User: A loop phenylalanine stands out in this site on E2 family protein E, from Burkholderiales.

The target is: MGPTDLHVERLREREPDLRLQFLPDGSQLISIPNVALPVGWNKPATEVHLVVPLGYPFAQPDCFWADTDLRLSSGALPQNAALSTPIPHMPSQAALWFSWHLQAWNAARDDLLTWLTVIRQRLGQPV

The starting minibinder is: NRFSLDHRLSPEERREIKALLRKYRREFGREWHERMLRRLARAGETNVFYRELAELFQEVLDE

The two are predicted to dock like this:
């Protein structure tokens, strides 16, 4: 038992359908289905993937991935996104990578719900 | 990014991390602390941030 296990369970209370997968480097992949999207995207929801890094929470989560077919309603790729950066250790799983960062991570206060909130804020802006 | 893979820890960041680490050692035990240190030390062979974290974990373990 450690801080990661505690924080994953706190996230699961809010996101009961999340899936958890251990990665070969000791990090963990969390996949959250059906994250709602506002008008301006090409679909009403996406699955979201995030990585709990080795050394969490002293090391913060960074970036995230969404469905490989997620686009702006215009058909364009969103800002700060790419199809060429796969989920770590999952090279055959197509995904849309988002370069997104929380600049003021506080290891004593912040958790996976903090990071999910930041992800939702980014996806709340269809640009 | 304060905790990016190439970030170097300031003296203030080191103090904050050590304080939290002492709290987690009390809460989750020495076995968790030693297990995480082993993982961080291995990652630290190729990553400056994880090497610095491993150093802090070792310093607290030696207290």
């Amino acid at each position: 038992m450690g801080p990661t296990d505690l924080h994953v369970e706190r996230l699961r209370e809010r996101e009961p359908d999340l899936r958890l997968q251990f990665l070969p480097d000791g990090s963990q992949l969390i996949s959250i289905p059906n994250v709602a999207l506002p008008v301006g995207w090409n679909k009403p929801a996406t699955e979201v993937h995030l990585v709990v890094p080795l050394g969490y929470p002293f090391a913060q989560p960074d970036c995230f991935w969404a469905d490989t077919d997620l686009r702006l309603s215009s058909g364009a790729l969103p800002q700060n996104a790419a199809l060429s950066t796969p989920i770590p250790h999952m090279p055959s799983q197509a995904a849309l990578w988002f370069s997104w960062h929380l600049q003021a991570w506080n290891a004593a206060r912040d958790d996976l719900l903090t990071w999910l909130t930041v992800i939702r804020q980014r996806l709340g802006q269809p640009v | 990014n304060r905790f990016s893979l190439d970030h170097r820890l300031s003296p203030e960041e080191r103090r904050e991390i050590k304080a939290l680490l002492r709290k987690y050692r009390r809460e989750f035990g020495r076995e968790w602390h030693e297990r995480m240190l082993r993982r961080l030390a291995r990652a630290g062979e190729t990553n400056v941030f994880y090497r610095e974290l491993a150093e802090l974990f070792q310093e607290v373990l030696d207290e």

How do they meet?

Advisor: That phenylalanine, target F58, touches binder I17, L20, L21 and Y24 in helix 1, and L53 and F57 in helix 3. Binder F28 and W32 cover the target's N-terminus. All structures and binding outcomes here are computed, not measured.

User: The first round swaps binder Y24→W + F28→Q + M36→L + R39→M. Y24 touches target P3, P57 and F58, F28 the N-terminus, and the others lie by target L54. Does this bind less well than the start, our baseline?

Advisor: Yes, far less well, by prediction. No reliable pose emerges, and no single swap can be blamed.

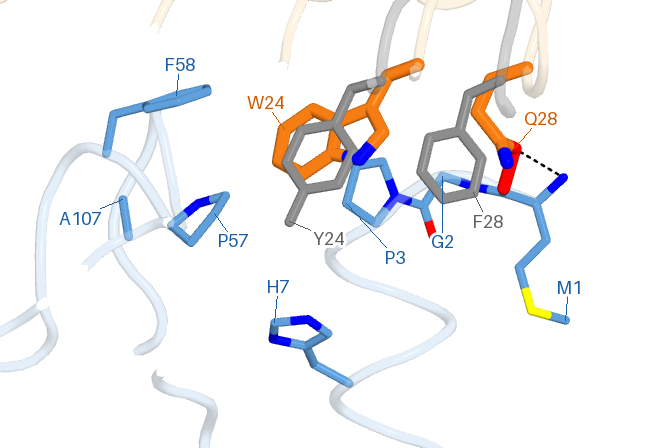
Y24→W and F28→Q by target P3 and F58, with old side chains gray, new ones orange and target residues blue. These views use one predicted model apiece and draw its polar contacts as dashes; the text goes by what most predictions agree on, which may be fewer bonds.

User: How does H7→F + R25→L + N47→S + V48→G, all at positions without steady target contact, stack up?

Advisor: Ahead in predicted binding, so it becomes the baseline. The new residues also lack steady contact, while binder F49 gains target F58 and binder F3 leaves target W105. The effect may be indirect.

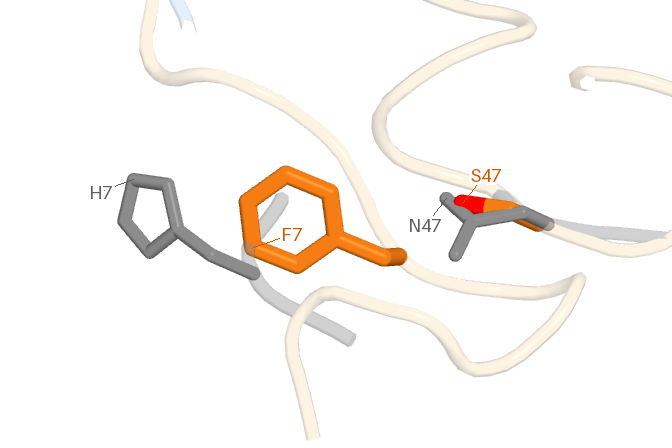
H7→F and N47→S, with the old binder overlaid on the new pose.

User: Which way does L20→Y + Y24→E + F49→H + L53→P push binding? All four originals touch target F58.

Advisor: Steeply downward, the prediction says, with no dependable pose. Charge beside a hydrophobic ring and proline within a helix are both plausible causes.

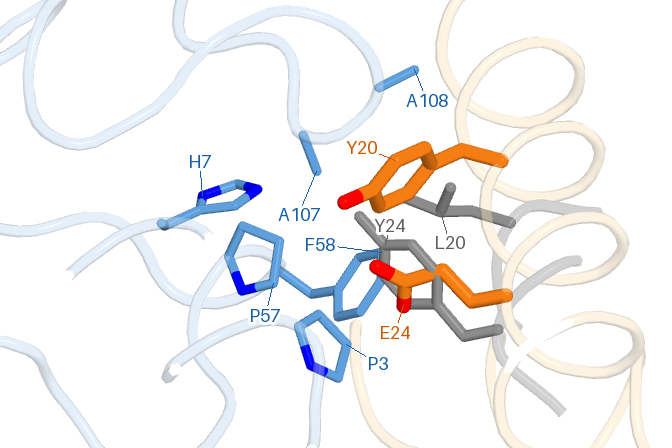
L20→Y and Y24→E near target P57, F58 and A107.

User: Does R35→F + F49→I weaken binding? R35 grazes target M1, and F49, in helix 3, rests on target F58 and A59.

Advisor: Yes, the expected loss is large. Neither replacement holds a steady contact, and their effects can't be separated.

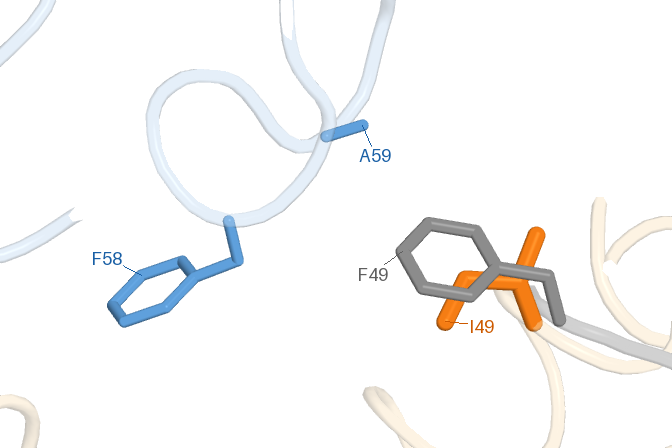
F49→I beside target F58 and A59.

User: How does F7→H + S47→Y compare? Both loop positions lack steady target contact.

Advisor: Far behind, as modelled. The replacements lack it too, so contacts don't explain this.

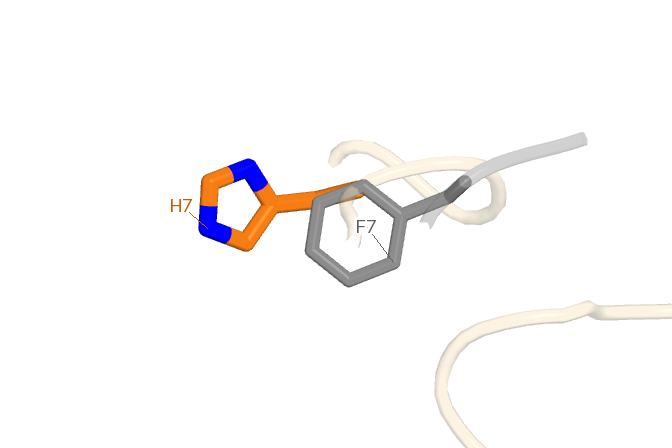
The binder's F7→H swap.

User: Where does L20→I + L40→F take binding? L20 meets target F58, A107 and A108, and L40, in helix 2, meets target L54.

Advisor: Predicted binding hardly moves, and the baseline stands. I20 keeps the same partners, as suits a similar aliphatic group. F40 adds target G55, and binder Y50's hydrogen bond moves from the backbone of target L54 to that of G55.

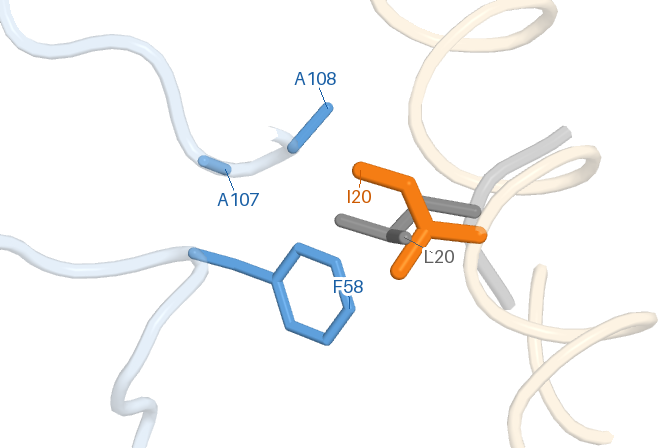
L20→I against target F58, A107 and A108.

User: Does L21→A + E34→R + E45→R + F49→Y bind less well? L21 and F49 touch target F58, while the helix 2 glutamates have no steady partner.

Advisor: Yes, much less well in the model. The pose shifts: Y49 hydrogen-bonds to target F58's backbone, A21 only grazes that residue, and binder Y50 loses target L54. New polar contacts elsewhere apparently don't compensate.

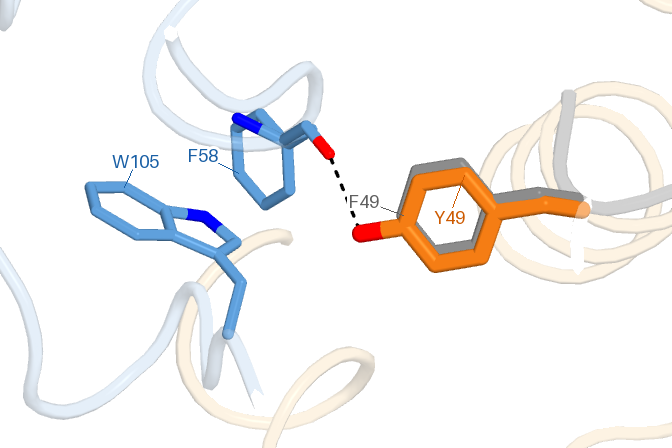
F49→Y near target F58 and W105, with the old binder overlaid on the new pose.

User: How does I17→W + L40→V + F49→V + Y50→M fare? I17 and F49 contact target F58, and L40 and Y50 target L54.

Advisor: Roughly level in predicted binding, so it isn't kept. W17 reaches target F58, V49 loses contact, and M50 lies on target L54 without the hydrogen bond. Hydrophobic packing may suffice there.

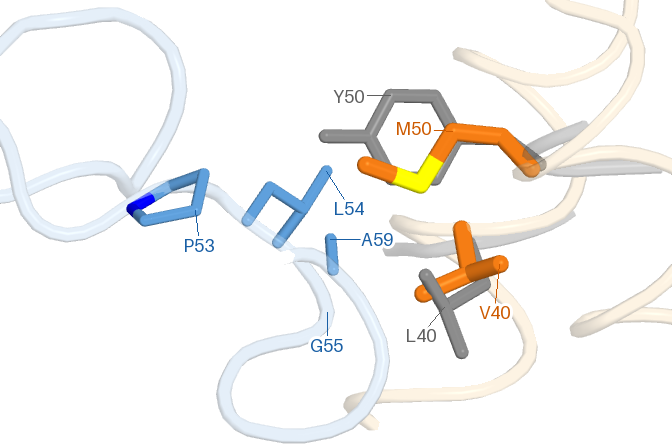
Y50→M and L40→V around target L54 and G55.

User: In which direction does L20→F + F28→Y + A43→V + F49→M move binding? L20 and F49 touch target F58, F28 covers target M1 to P3, and A43 brushes target L54.

Advisor: Sharply downward, by computation, leaving no trustworthy pose. Three side chains grow, so crowding is possible.

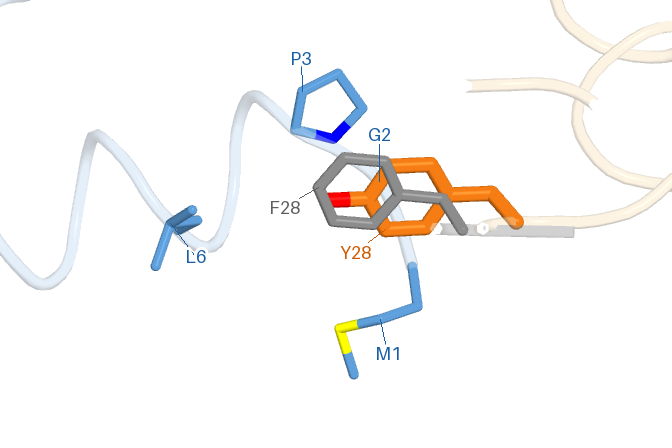
F28→Y by target M1, G2, P3 and L6.

User: Is L21→Y + W32→Q a weaker binder? L21 touches target F58, and W32, in helix 2, covers target M1, G2 and P3.

Advisor: Yes, it is predicted to be far weaker. Y21 retains target F58, but Q32 has no steady contact. Losing a broad ring against glycine and proline is the likelier cause.

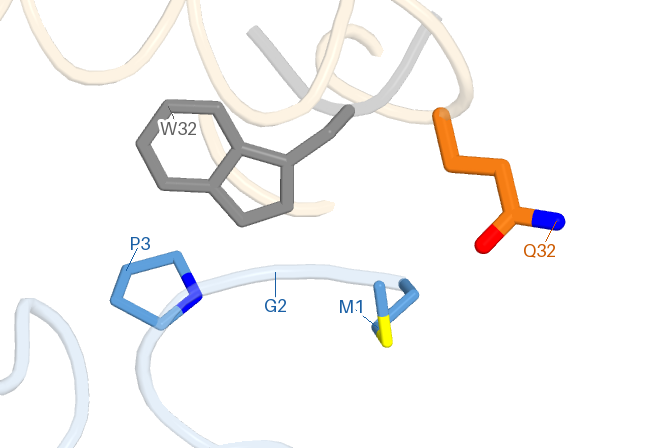
W32→Q by target M1, G2 and P3.

User: How does R2→T + Y24→W + W32→I + M36→H measure up? Y24 spans target P3, P57 and F58, and W32 the N-terminus. R2 grazes target Q60, and M36 target L54 and G55.

Advisor: Far behind in the prediction, without a convincing pose. Reshaping two aromatic neighbors of target P3 may spoil the fit, though no swap is isolated.

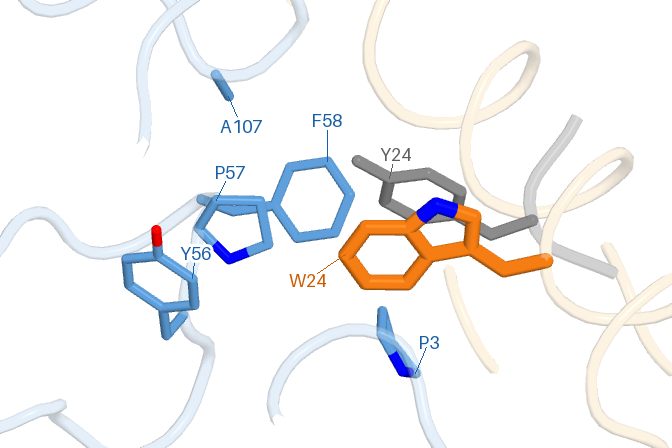
Y24→W near target P3, P57 and F58.

User: Which way does L21→A + Y24→A + F28→Y + F57→L send binding? F28 sits on the target's N-terminus, and the others on target F58.

Advisor: A long way down, as computed. A21, Y28 and L57 still make contact, but A24 loses target P3 and P57 and scarcely reaches F58. A methyl probably can't fill the tyrosine's space.

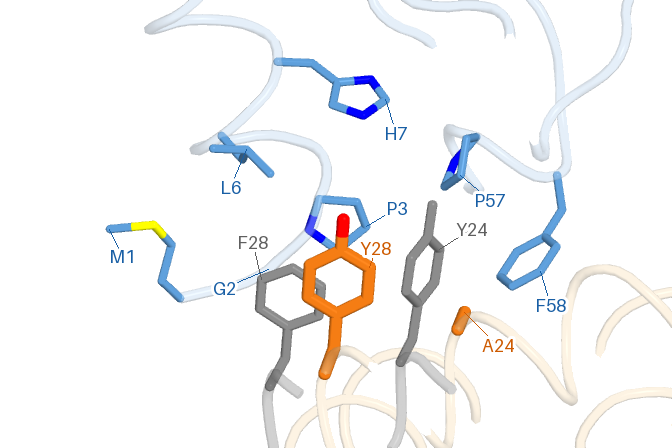
F28→Y and Y24→A around target P3, P57 and F58.

User: Does L9→F + L21→A bind less well than the baseline? L9, in a loop, has no steady partner, and L21 touches target F58.

Advisor: No, it is predicted to bind better and becomes the baseline. A21 still meets target F58 and F9 has no steady contact, while binder M36 gains target G55 and binder Y50 gains target A59. The binder may settle more snugly, but neither swap earns sole credit.

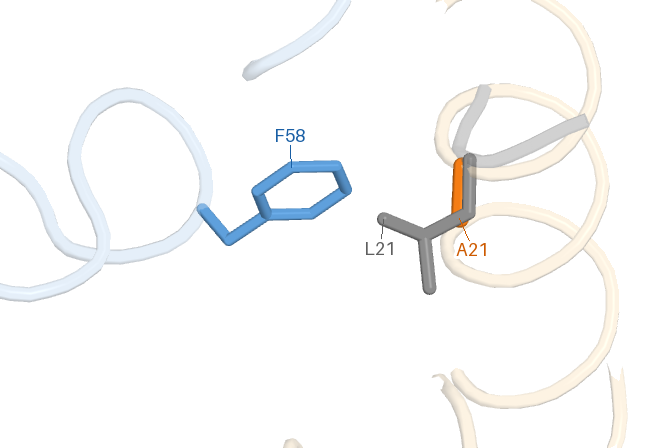
L21→A beside target F58.

User: How does M36→R + Y50→V stack up? M36 lies on target G55, while Y50 contacts target L54 and A59 and hydrogen-bonds to L54's backbone.

Advisor: Far behind in modelled binding. R36 hydrogen-bonds to target T4 and the backbone of target Y56, but V50 holds no steady contact. Valine seems too short, and the new bonds apparently don't replace the lost packing.

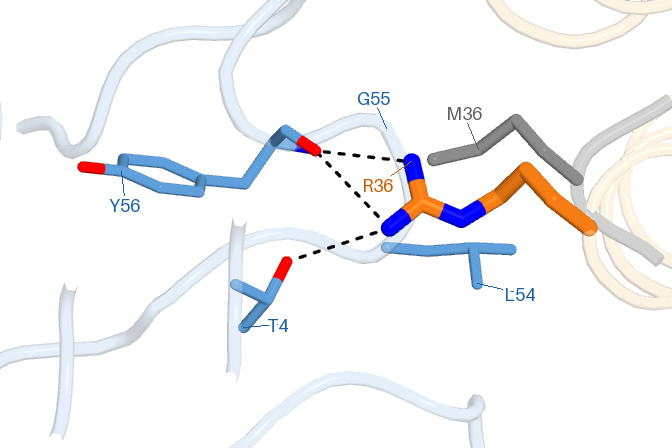
M36→R by target T4, G55 and Y56.

User: Where does W32→S + Y50→E push binding? W32 covers target G2 and P3, and Y50 target L54 and A59.

Advisor: Predicted binding falls steeply. S32 merely brushes the target's N-terminus, and E50 only grazes target L54. Small polar or charged groups probably cover these nonpolar patches poorly.

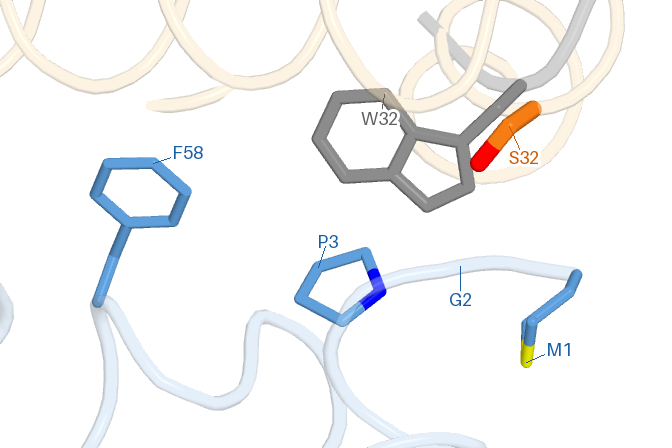
W32→S near target M1, G2 and P3.

User: Does I17→T + L40→I weaken binding? I17 touches target F58, and L40 skims target G55.

Advisor: No, it is expected to bind about as well, and the baseline stays. Both replacements keep those contacts, suggesting tolerant positions.

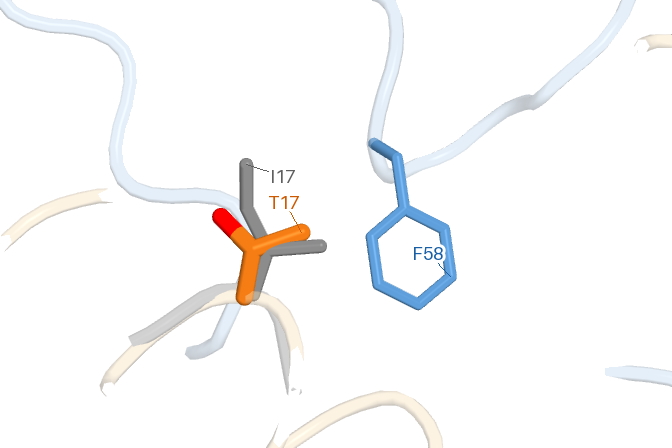
I17→T beside target F58.

User: How does R35→L + F57→V compare? R35 brushes target M1, and F57 rests against target F58.

Advisor: It trails badly in the prediction. Neither new residue has a steady contact. Valine may be too short to reach target F58, though binder F57 also loses that contact in the roughly level I17→W variant, so the cause is uncertain.

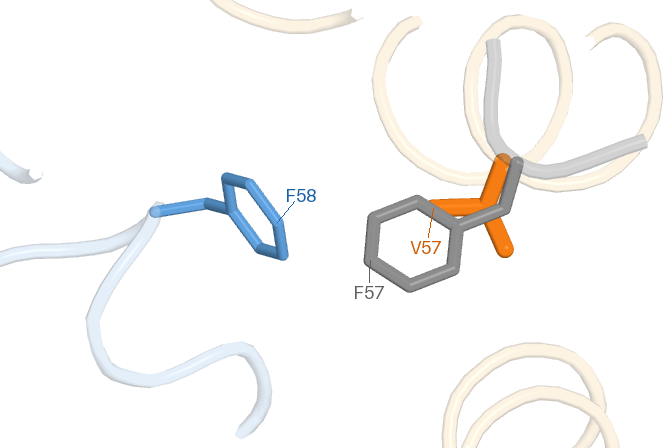
F57→V beside target F58.

User: In which direction does Y24→I + L40→M move binding? Y24 meets target P3, P57 and F58, and L40 grazes target G55.

Advisor: Downward, by prediction. I24 keeps all three partners and M40 settles onto target G55, so lost contacts don't explain it. A flat ring may fit against the prolines better than a branched chain.

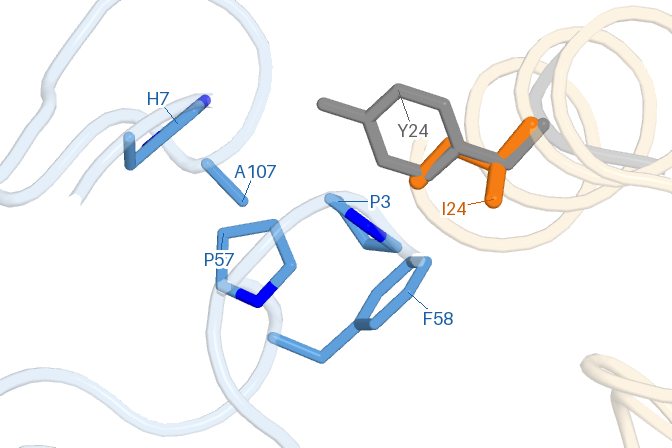
Y24→I among target P3, P57 and F58.

User: Which design comes out best?

Advisor: The one carrying H7→F + L9→F + L21→A + R25→L + N47→S + V48→G. It is predicted to bind far better than the start, with a confidently modelled interface.

Its sequence is: NRFSLDFRFSPEERREIKALARKYLREFGREWHERMLRRLARAGETSGFYRELAELFQEVLDE

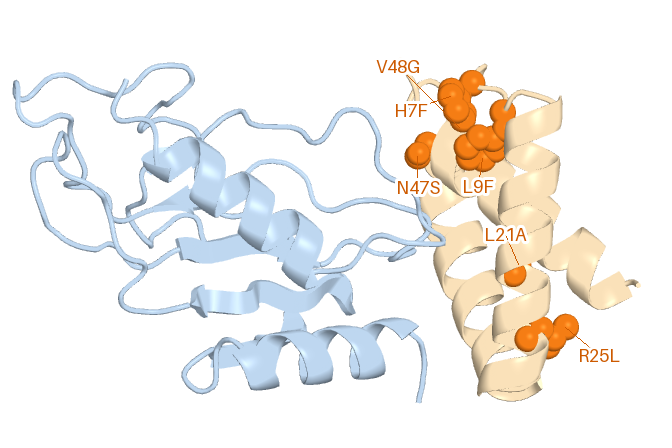
The final complex, with the target pale blue, the binder pale orange and changed side chains as orange spheres.

User: What does this target want from a binder?

Advisor: The predictions favor a hydrophobic pocket around target F58, built from binder I17, L20, A21, Y24, L53 and F57. Position 17 seems tolerant and 21 can be small, while 24 does best as tyrosine. They also favor binder aromatics F28 and W32 over the target's N-terminus, M36 on target G55, F49 by target A59, and a long, largely nonpolar side chain at 50 against target L54. Positions outside the interface appear to matter too.

They disfavor variants that shrink binder 24 or 32, put charge at 24, 36 or 50, or place proline in helix 3. Since the swaps come in groups, each of these preferences is an inference.